# Mutating a nanobody against a Tetrasphaera beta helix protein

The target is a right-handed beta helix domain-containing protein from Tetrasphaera, possibly just one domain of it.

Target sequence: MMTVKNNILLHNNHNRIGVFDNTVRGGIQVAGNDSPAIRLRNNTVGHNMALRNNDVKIAFVAKNNTIGGQGQCFGNDIAPTGSGNTAGGGLTGQCTNLD

Starting nanobody, numbered sequentially along the chain: EVQLQESGGGLVQAGGSLRLSCAASGRTLINYTVGWFRQAPGKEREFVAEINMKLGLIYYADSVKGRFTISRDNAKNTVYLQMNSLKPEDTAVYYCAARGFSAEEYDYWGQGTQVTVSS

Co-folded model of the target and the binder:
């Protein structure tokens, strides 16, 4: 089987979301979740990290992620907090203070 | 606008080594991810390895992990593929390709270099 680009896709979840210590060639997309907490820590992705249209009640954290593409945060009820995030294509939208 | 030229292909016996080079002109590669792909006759082109030229992030296909090493030299605007423990199954035309950091697909391709591994 040919190698395909792996992605982490988390949509329409209502429970706490933790994305920790992943290494994927693809990207991370966390979108459309109604969640008490979303935390993304120590991930390395080859493409984009997109955090879009999430309703996050208590904690929204992105820390120490390395993003080959862009960090994209749009349409979330609260902006994610955190530090140590690096994106080759830049951090955009609600993500701009996460570096 | 990025022009890519592969070199270093050739004929080698199984178990041998080759080093491929991908030299870029037109633009510096610093804002690109550069990959190697290969295609054997009658088969689909397959991903081999890639390196993010800015951040140094590297990914390998499972079939080459441990045998191939991708590296970069930003000063020379060049990417290398060190191919060790070569097998007949590695025989293919090898292509260098580049994509911008937010692009989903590779947009710039070299013309390819033939690697033939004999038993």
């Amino acid at each position: 089987m040919m190698t395909v680009k792996n992605n982490i896709l988390l949509h329409n979840n209502h429970n706490r979301i933790g994305v920790f210590d992943n290494t994927v060639r693809g990207g991370i997309q966390v979108a459309g979740n109604d969640s008490p907490a979303i935390r993304l820590r120590n991930n390395t992705v080859g493409h984009n990290m997109a955090l879009r249209n999430n309703d996050v009640k208590i904690a929204f954290v992105a820390k120490n992620n390395t993003i080959g593409g862009q960090g994209q945060c749009f349409g979330n009820d609260i902006a994610p907090t955190g530090s140590g995030n690096t994106a080759g294509g830049g951090l955009t939208g609600q993500c701009t203070n996460l570096d | 606008e990025v022009q890519l030229q592969e070199s270093g292909g050739g004929l080698v016996q199984a178990g041998g080594s080759l080093r491929l080079s991908c030299a870029a002109s037109g633009r510096t590669l610093i804002n690109y991810t550069v990959g190697w792909f290969r295609q054997a006759p009658g088969k689909e082109r397959e991903f081999v390895a890639e390196i993010n030229m800015k951040l140094g992030l590297i990914y390998y296909a499972d079939s080459v992990k441990g045998r191939f090493t991708i590296s970069r030299d930003n000063a020379k605007n060049t990417v290398y593929l060190q191919m060790n423990s070569l097998k007949p199954e590695d025989t293919a035309v090898y292509y260098c390709a580049a994509r911008g950091f937010s692009a989903e697909e590779y947009d710039y391709w070299g013309q390819g270099t033939q690697v033939t591994v004999s038993s």

All structures and outcomes here are computed predictions, and real binding may differ.

## 1. A103S

Problem: The binder's Ala103, in CDR3, only grazes the target's His47. What does A103S do to predicted affinity?

Solution: It leaves it about the same. Serine also grazes His47, and although binder Glu104 gains hydrogen bonds to target His47 and Asn48, they bring no evident benefit. The starting design remains the incumbent.

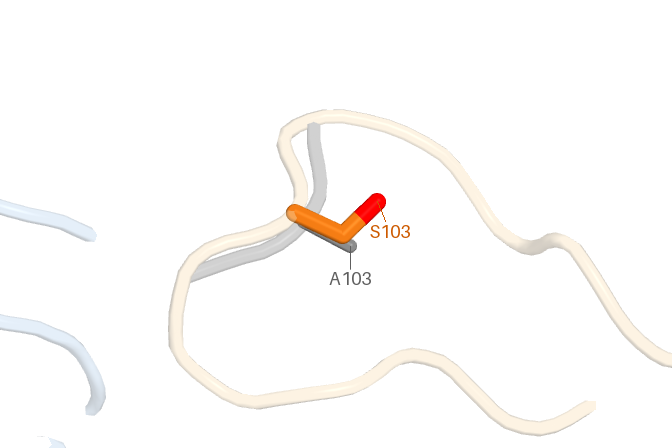
A103S, with the old side chain gray and the new one orange; target residues, otherwise blue, are too distant to be drawn. The close-ups each come from a single predicted structure, whose polar contacts are dashed; the discussion ignores those that don't recur across predictions.

## 2. Y59S

Problem: In CDR2, binder Tyr59 packs against target Val24, Arg25 and Gly46 and hydrogen-bonds to the Val24 and Gly46 backbones. Could Y59S give a tighter hold?

Solution: No, a far looser hold is predicted. Serine keeps only the Arg25 contact, and binder Arg99 loses its bond to Gly46. This patch probably needs a large side chain to cover it.

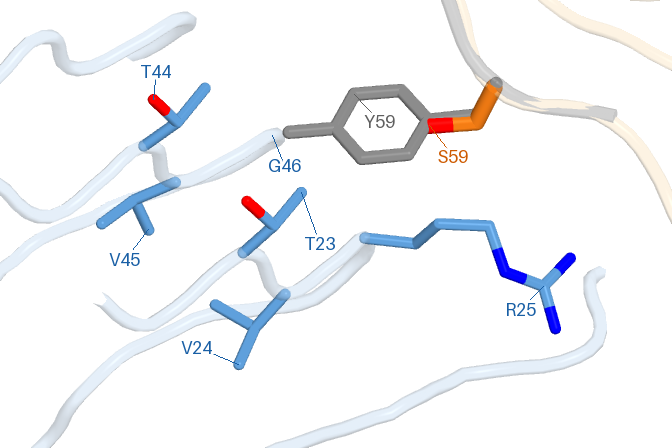
Y59S near target Val24, Arg25 and Gly46.

## 3. L57F

Problem: Binder Leu57, in CDR2, rests against target Thr44 and Thr66. Would L57F tighten or loosen the modelled grip?

Solution: Loosen it greatly. No reliable bound arrangement emerges, so new contacts cannot be described. The rigid ring may be too bulky here.

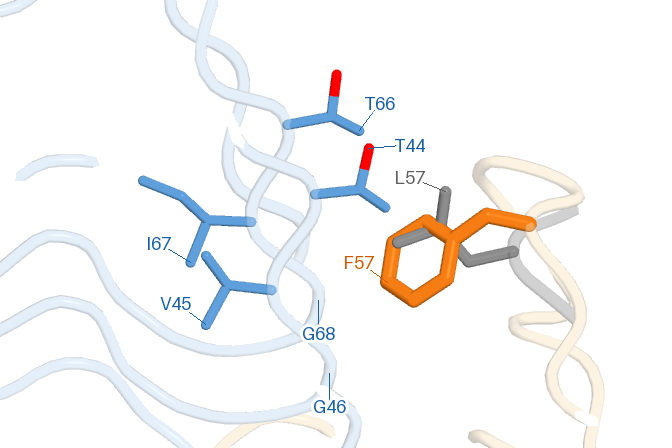
L57F near target Thr44 and Thr66.

## 4. Y59W

Problem: Binder Tyr59 covers target Val24, Arg25 and Gly46, making two hydrogen bonds to the backbone. Does the Y59W candidate gain or lose affinity?

Solution: It gains predicted affinity and becomes the incumbent. Tryptophan gives up both bonds but keeps the packing and extends it to target Thr23 and Thr44. Broader coverage apparently outweighs the lost polar contacts.

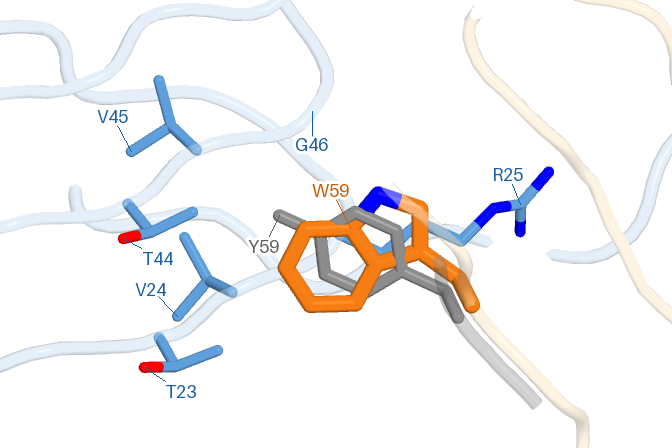
Y59W near target Thr23, Val24, Arg25, Thr44 and Gly46.

## 5. F101V

Problem: In CDR3, binder Phe101 lies against target Gly88 and Gly89. Does binding survive F101V intact?

Solution: Yes, and it is predicted to improve. Valine packs on target Gly69 instead, while the backbones of binder Ser102 and Ala103 gain hydrogen bonds to target Asn48 and His47, respectively. The smaller residue may let the loop settle closer, although binder Phe47 loses contact with target Thr3. The incumbent now carries Y59W and F101V.

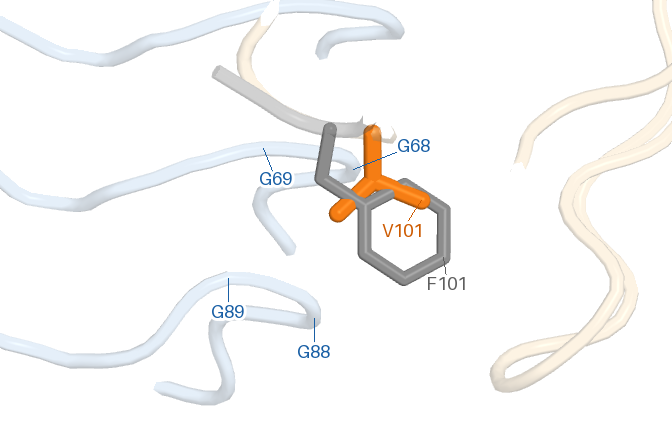
F101V near target Gly69, Gly88 and Gly89.

## 6. L55T

Problem: Binder Leu55, in CDR2, packs against target Thr86 and Gly88. After L55T, does the nanobody bind more or less avidly?

Solution: Less avidly, the prediction suggests. Threonine merely brushes target Ile67, Gly68 and Gly88, and binder Arg99 loses its bond to target Gly46. The shorter, more polar side chain probably cannot replace leucine's packing.

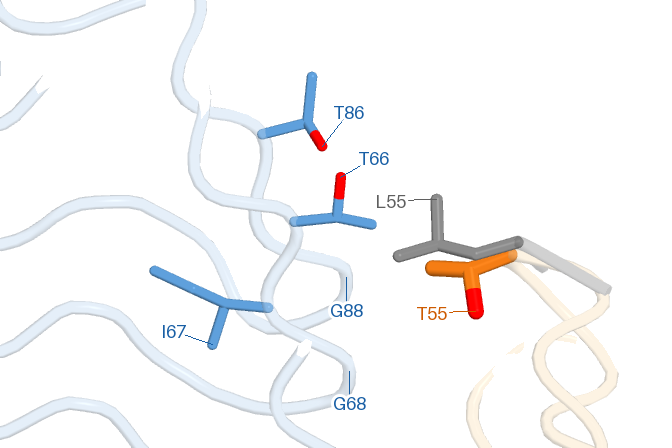
L55T near target Ile67, Gly68, Thr86 and Gly88.

## 7. R99A

Problem: In CDR3, binder Arg99 packs on target His47 and hydrogen-bonds to both it and the Gly46 backbone. What does R99A do to affinity?

Solution: It sharply reduces predicted affinity. Alanine makes no lasting target contact, and binder Ser102 loses its bond to target Asn48. Arginine seems both to grip the target and to steady its own loop.

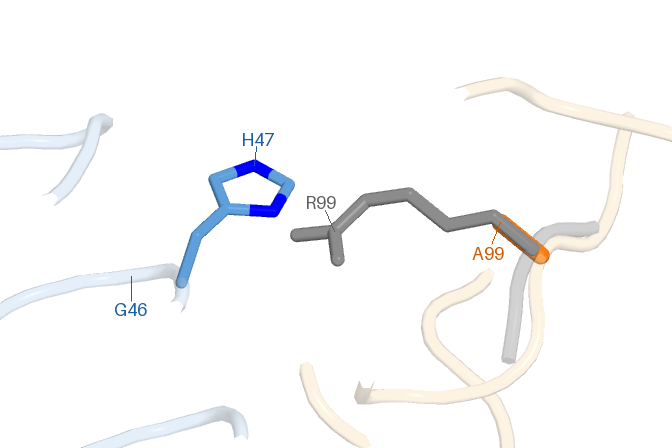
R99A near target Gly46 and His47.

## 8. L55Y

Problem: Binder Leu55 sits against target Thr86 and Gly88. Could L55Y give a tighter hold?

Solution: No, the modelled hold is much looser. Tyrosine keeps both contacts and adds target Ala87, but binder Lys54 stops packing on Gly88. The ring may crowd its neighbor, though the contacts hardly explain so large a loss.

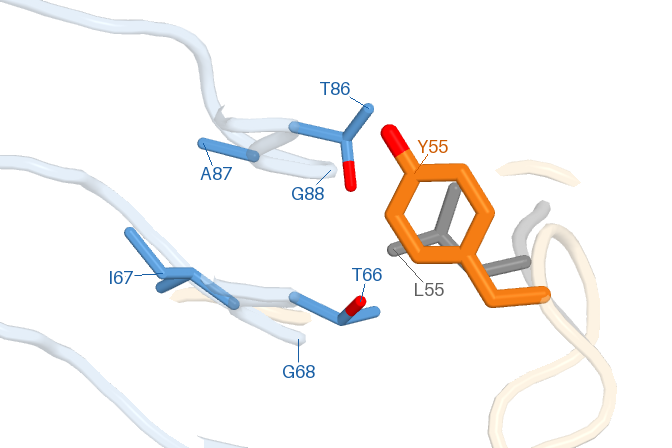
L55Y near target Thr86, Ala87 and Gly88.

## 9. N52Y

Problem: Binder Asn52, in CDR2, hydrogen-bonds to the target's Gly68 backbone. Would N52Y tighten or loosen the grip?

Solution: It is expected to loosen it greatly. Tyrosine bonds to the target's Gly46 and His47 backbones and packs on Gly46 and Gly68. However, binder Arg99 loses its Gly46 bond and binder Glu50 stops packing on target Arg25, suggesting that the ring intrudes on established contacts.

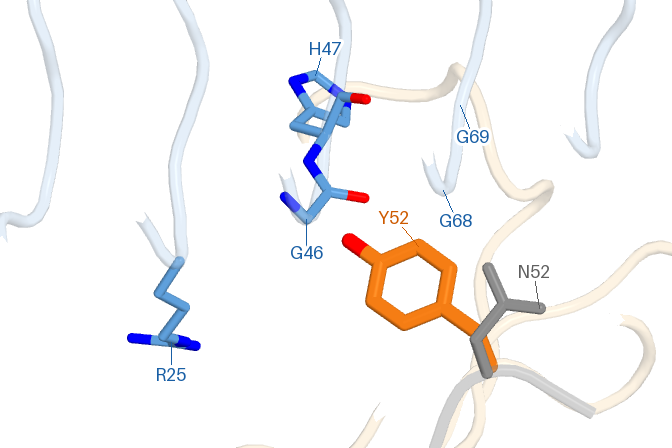
N52Y near target Arg25, Gly46, His47 and Gly68.

## 10. L57S

Problem: Binder Leu57 packs on target Thr44 and Thr66. Does the L57S candidate gain or lose affinity?

Solution: It loses predicted affinity. Serine barely reaches Thr66, and binder Trp59 picking up Thr44 does not compensate. Since phenylalanine also fares poorly, a medium-sized nonpolar side chain seems to fit best.

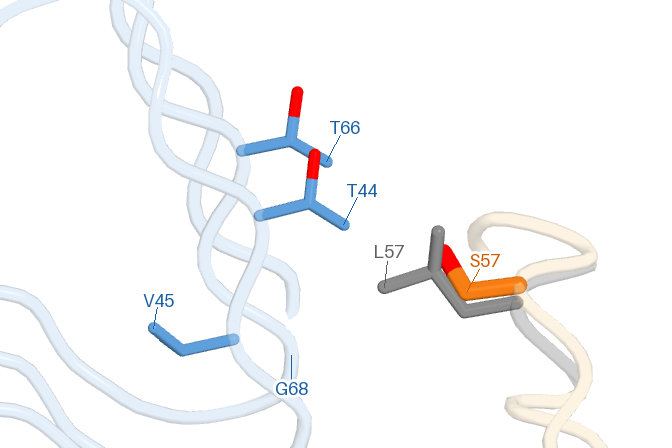
L57S near target Thr44 and Thr66.

## 11. S102E

Problem: In CDR3, binder Ser102 packs on target Gln70 and hydrogen-bonds through its backbone to target Asn48. Does binding survive S102E intact?

Solution: Yes, essentially intact in the prediction. Glutamate keeps both contacts, plausibly because a backbone bond needs no particular side chain. With no clear gain, the incumbent keeps serine.

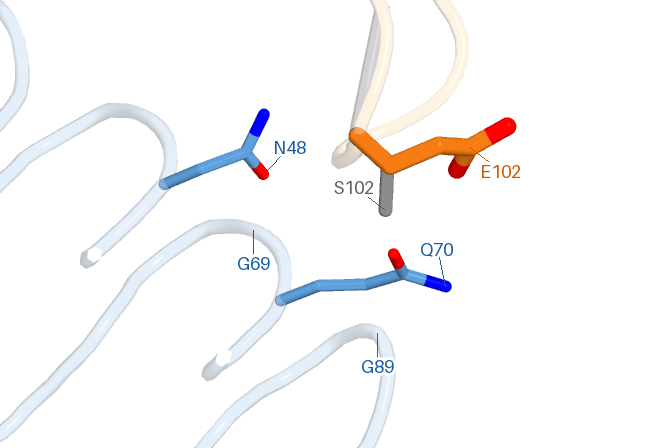
S102E near target Asn48 and Gln70.

## 12. L55F

Problem: Binder Leu55 contacts target Thr86 and Gly88. After L55F, does the nanobody bind more or less avidly?

Solution: Far less avidly, by prediction. Phenylalanine adds target Thr66 and Ala87, yet binder Lys54 loses its Gly88 packing, as it does with tyrosine. That points to the ring, rather than tyrosine's hydroxyl, as the likely trouble.

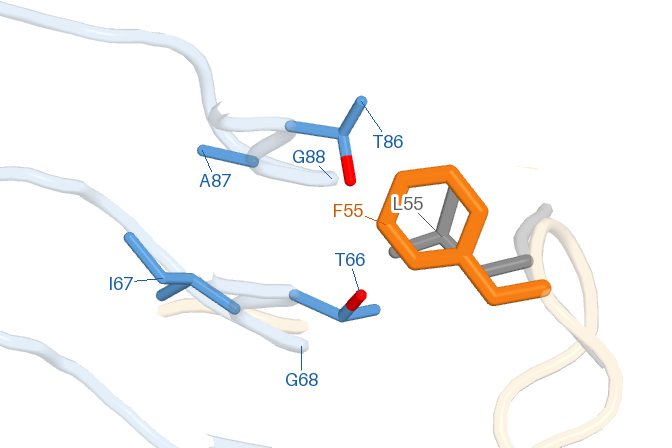
L55F near target Thr66, Thr86, Ala87 and Gly88.

## 13. V101K

Problem: Binder Val101 packs on target Gly69. What does V101K do to predicted affinity?

Solution: It reduces it. Lysine lies on target Gly89 instead. Binder Phe47 regains target Thr3, but binder Ser102 and Ala103 lose their backbone bonds to the target. This resembles the Phe101 arrangement, suggesting that larger side chains hold the loop away.

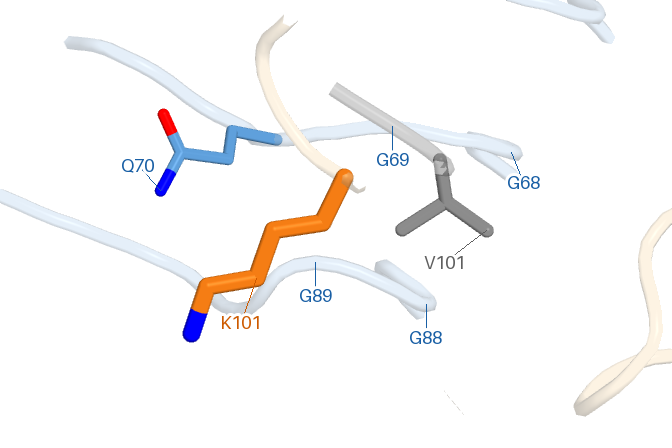
V101K near target Gly69 and Gly89.

## 14. R99Q

Problem: Binder Arg99 bonds to target Gly46 and His47 and packs on the latter. Could R99Q give a tighter hold?

Solution: No, a much looser hold is expected. Glutamine only skims target Lys5 and His47. Binder Val101 shifts from target Gly69 to Gly89, and the backbone bonds of binder Ser102 and Ala103 disappear. Polarity without arginine's reach and charge appears insufficient.

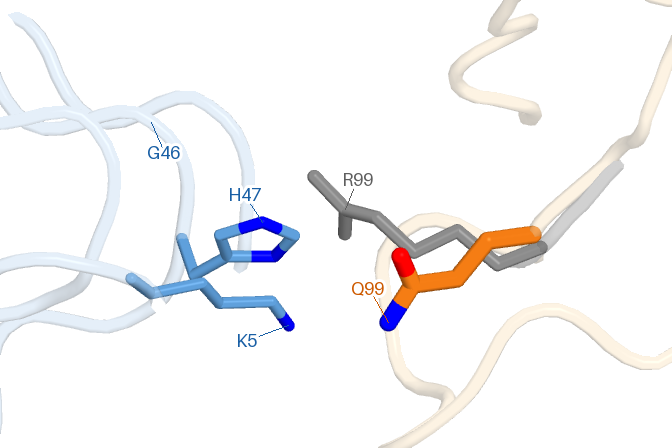
R99Q near target Lys5, Gly46 and His47.

## 15. R99L

Problem: Binder Arg99 supplies both packing on target His47 and hydrogen bonds to His47 and Gly46. Would R99L tighten or loosen the modelled grip?

Solution: Loosen it, though less than alanine or glutamine does. Leucine keeps only the packing. Binder Ser102 and Ala103 lose their backbone bonds, while binder Glu50 bonds to His47 and binder Val101 gains a backbone bond with target Gln70 and contact with Gly89. The retained packing and new contacts may soften the loss.

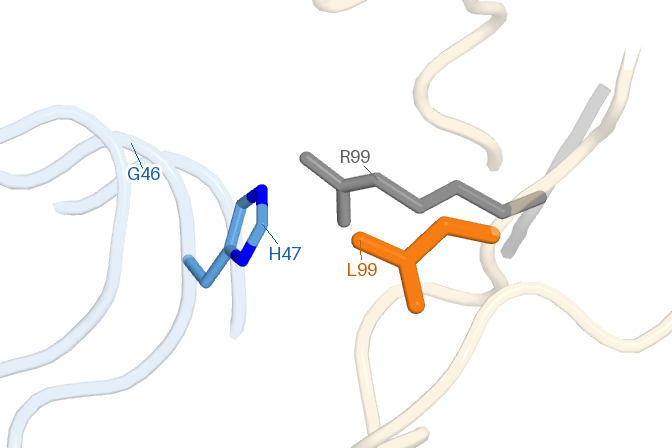
R99L near target Gly46 and His47.

## 16. E50L

Problem: Binder Glu50, in CDR2, packs on target Arg25 and forms a salt bridge with it. Does the E50L candidate gain or lose affinity?

Solution: It loses much of its predicted affinity, and no trustworthy bound structure emerges. Leucine cannot pair with a positive charge, which likely leaves Arg25 without a key partner.

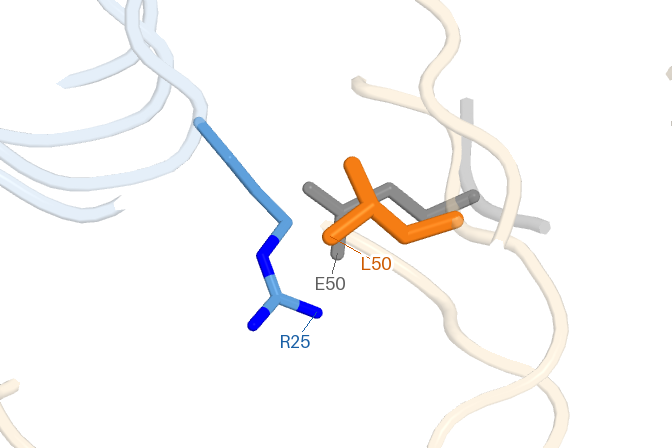
E50L near target Arg25.

## 17. W59Y

Problem: In the incumbent, binder Trp59 covers target Thr23, Val24, Arg25 and Gly46. Does binding survive W59Y intact?

Solution: No, it is predicted to weaken. Tyrosine restores the bonds to the Val24 and Gly46 backbones but gives up Thr23. Tryptophan's advantage, probably its wider surface, therefore persists alongside Val101.

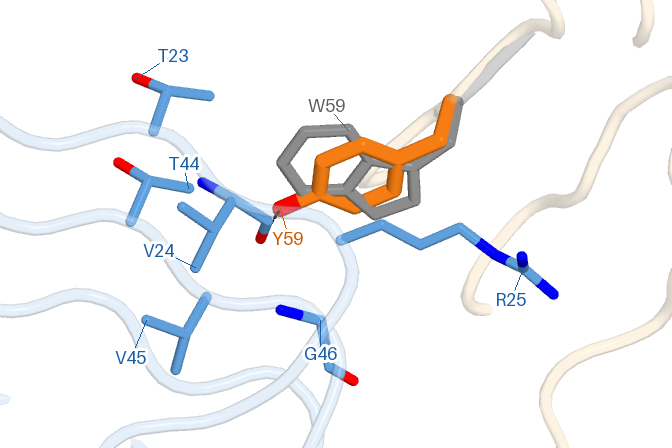
W59Y near target Thr23, Val24, Arg25 and Gly46.

## 18. S102Q

Problem: Binder Ser102 touches target Gln70, and its backbone bonds to target Asn48. After S102Q, does the nanobody bind more or less avidly?

Solution: Apparently neither; predicted binding looks unchanged. Glutamine preserves both contacts, as glutamate does, so length and charge seem to matter little here. The incumbent stands.

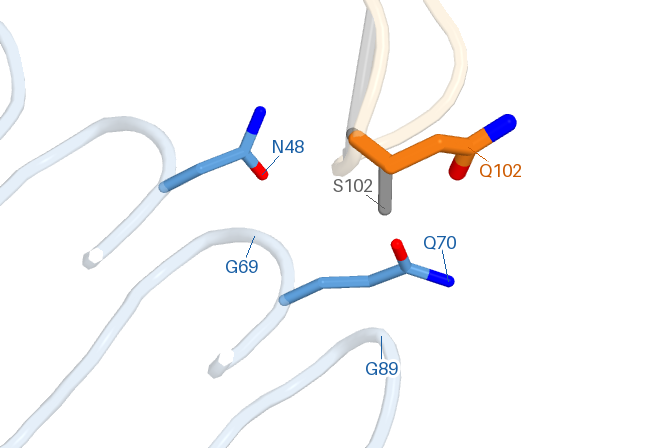
S102Q near target Asn48 and Gln70.

## What the predictions favor

The best design carries two mutations, Y59W and F101V. It is predicted to bind far better than the starting nanobody, with a confidently modelled interface.

Final sequence: EVQLQESGGGLVQAGGSLRLSCAASGRTLINYTVGWFRQAPGKEREFVAEINMKLGLIWYADSVKGRFTISRDNAKNTVYLQMNSLKPEDTAVYYCAARGVSAEEYDYWGQGTQVTVSS

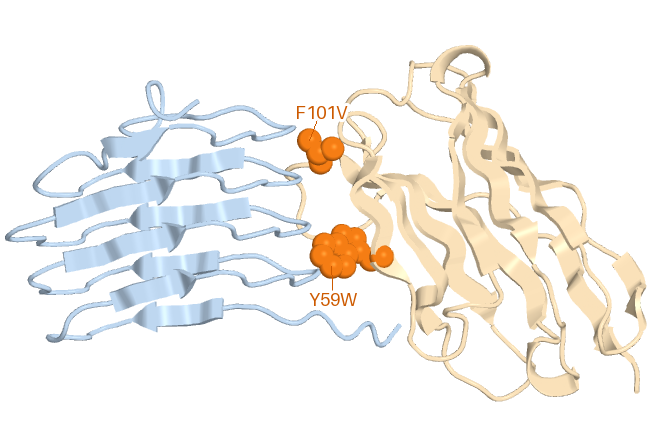
The final complex, with the target pale blue, the binder pale orange and the mutated side chains as orange spheres.

Against this mostly loop-built site, the predictions favor two charged anchors on the binder: Glu50 paired with target Arg25, and Arg99 bonding to target Gly46 and His47. They favor a broad aromatic at binder position 59, with tryptophan the best tested, and compact valine at 101, which appears to let CDR3's backbone reach target His47 and Asn48.

Leucine suits binder positions 55 and 57, against target Thr86 and Gly88 and target Thr44 and Thr66, respectively. Small, polar Asn52 suits the target's Gly68 backbone. Binder positions 102 and 103 bond through their backbones and tolerate the substitutions tried.

The changes to avoid, on these predictions, are replacing either charged anchor, shortening residue 55, 57 or 59, enlarging residue 101, and putting aromatic rings at 52, 55 or 57, even where a ring adds contacts of its own.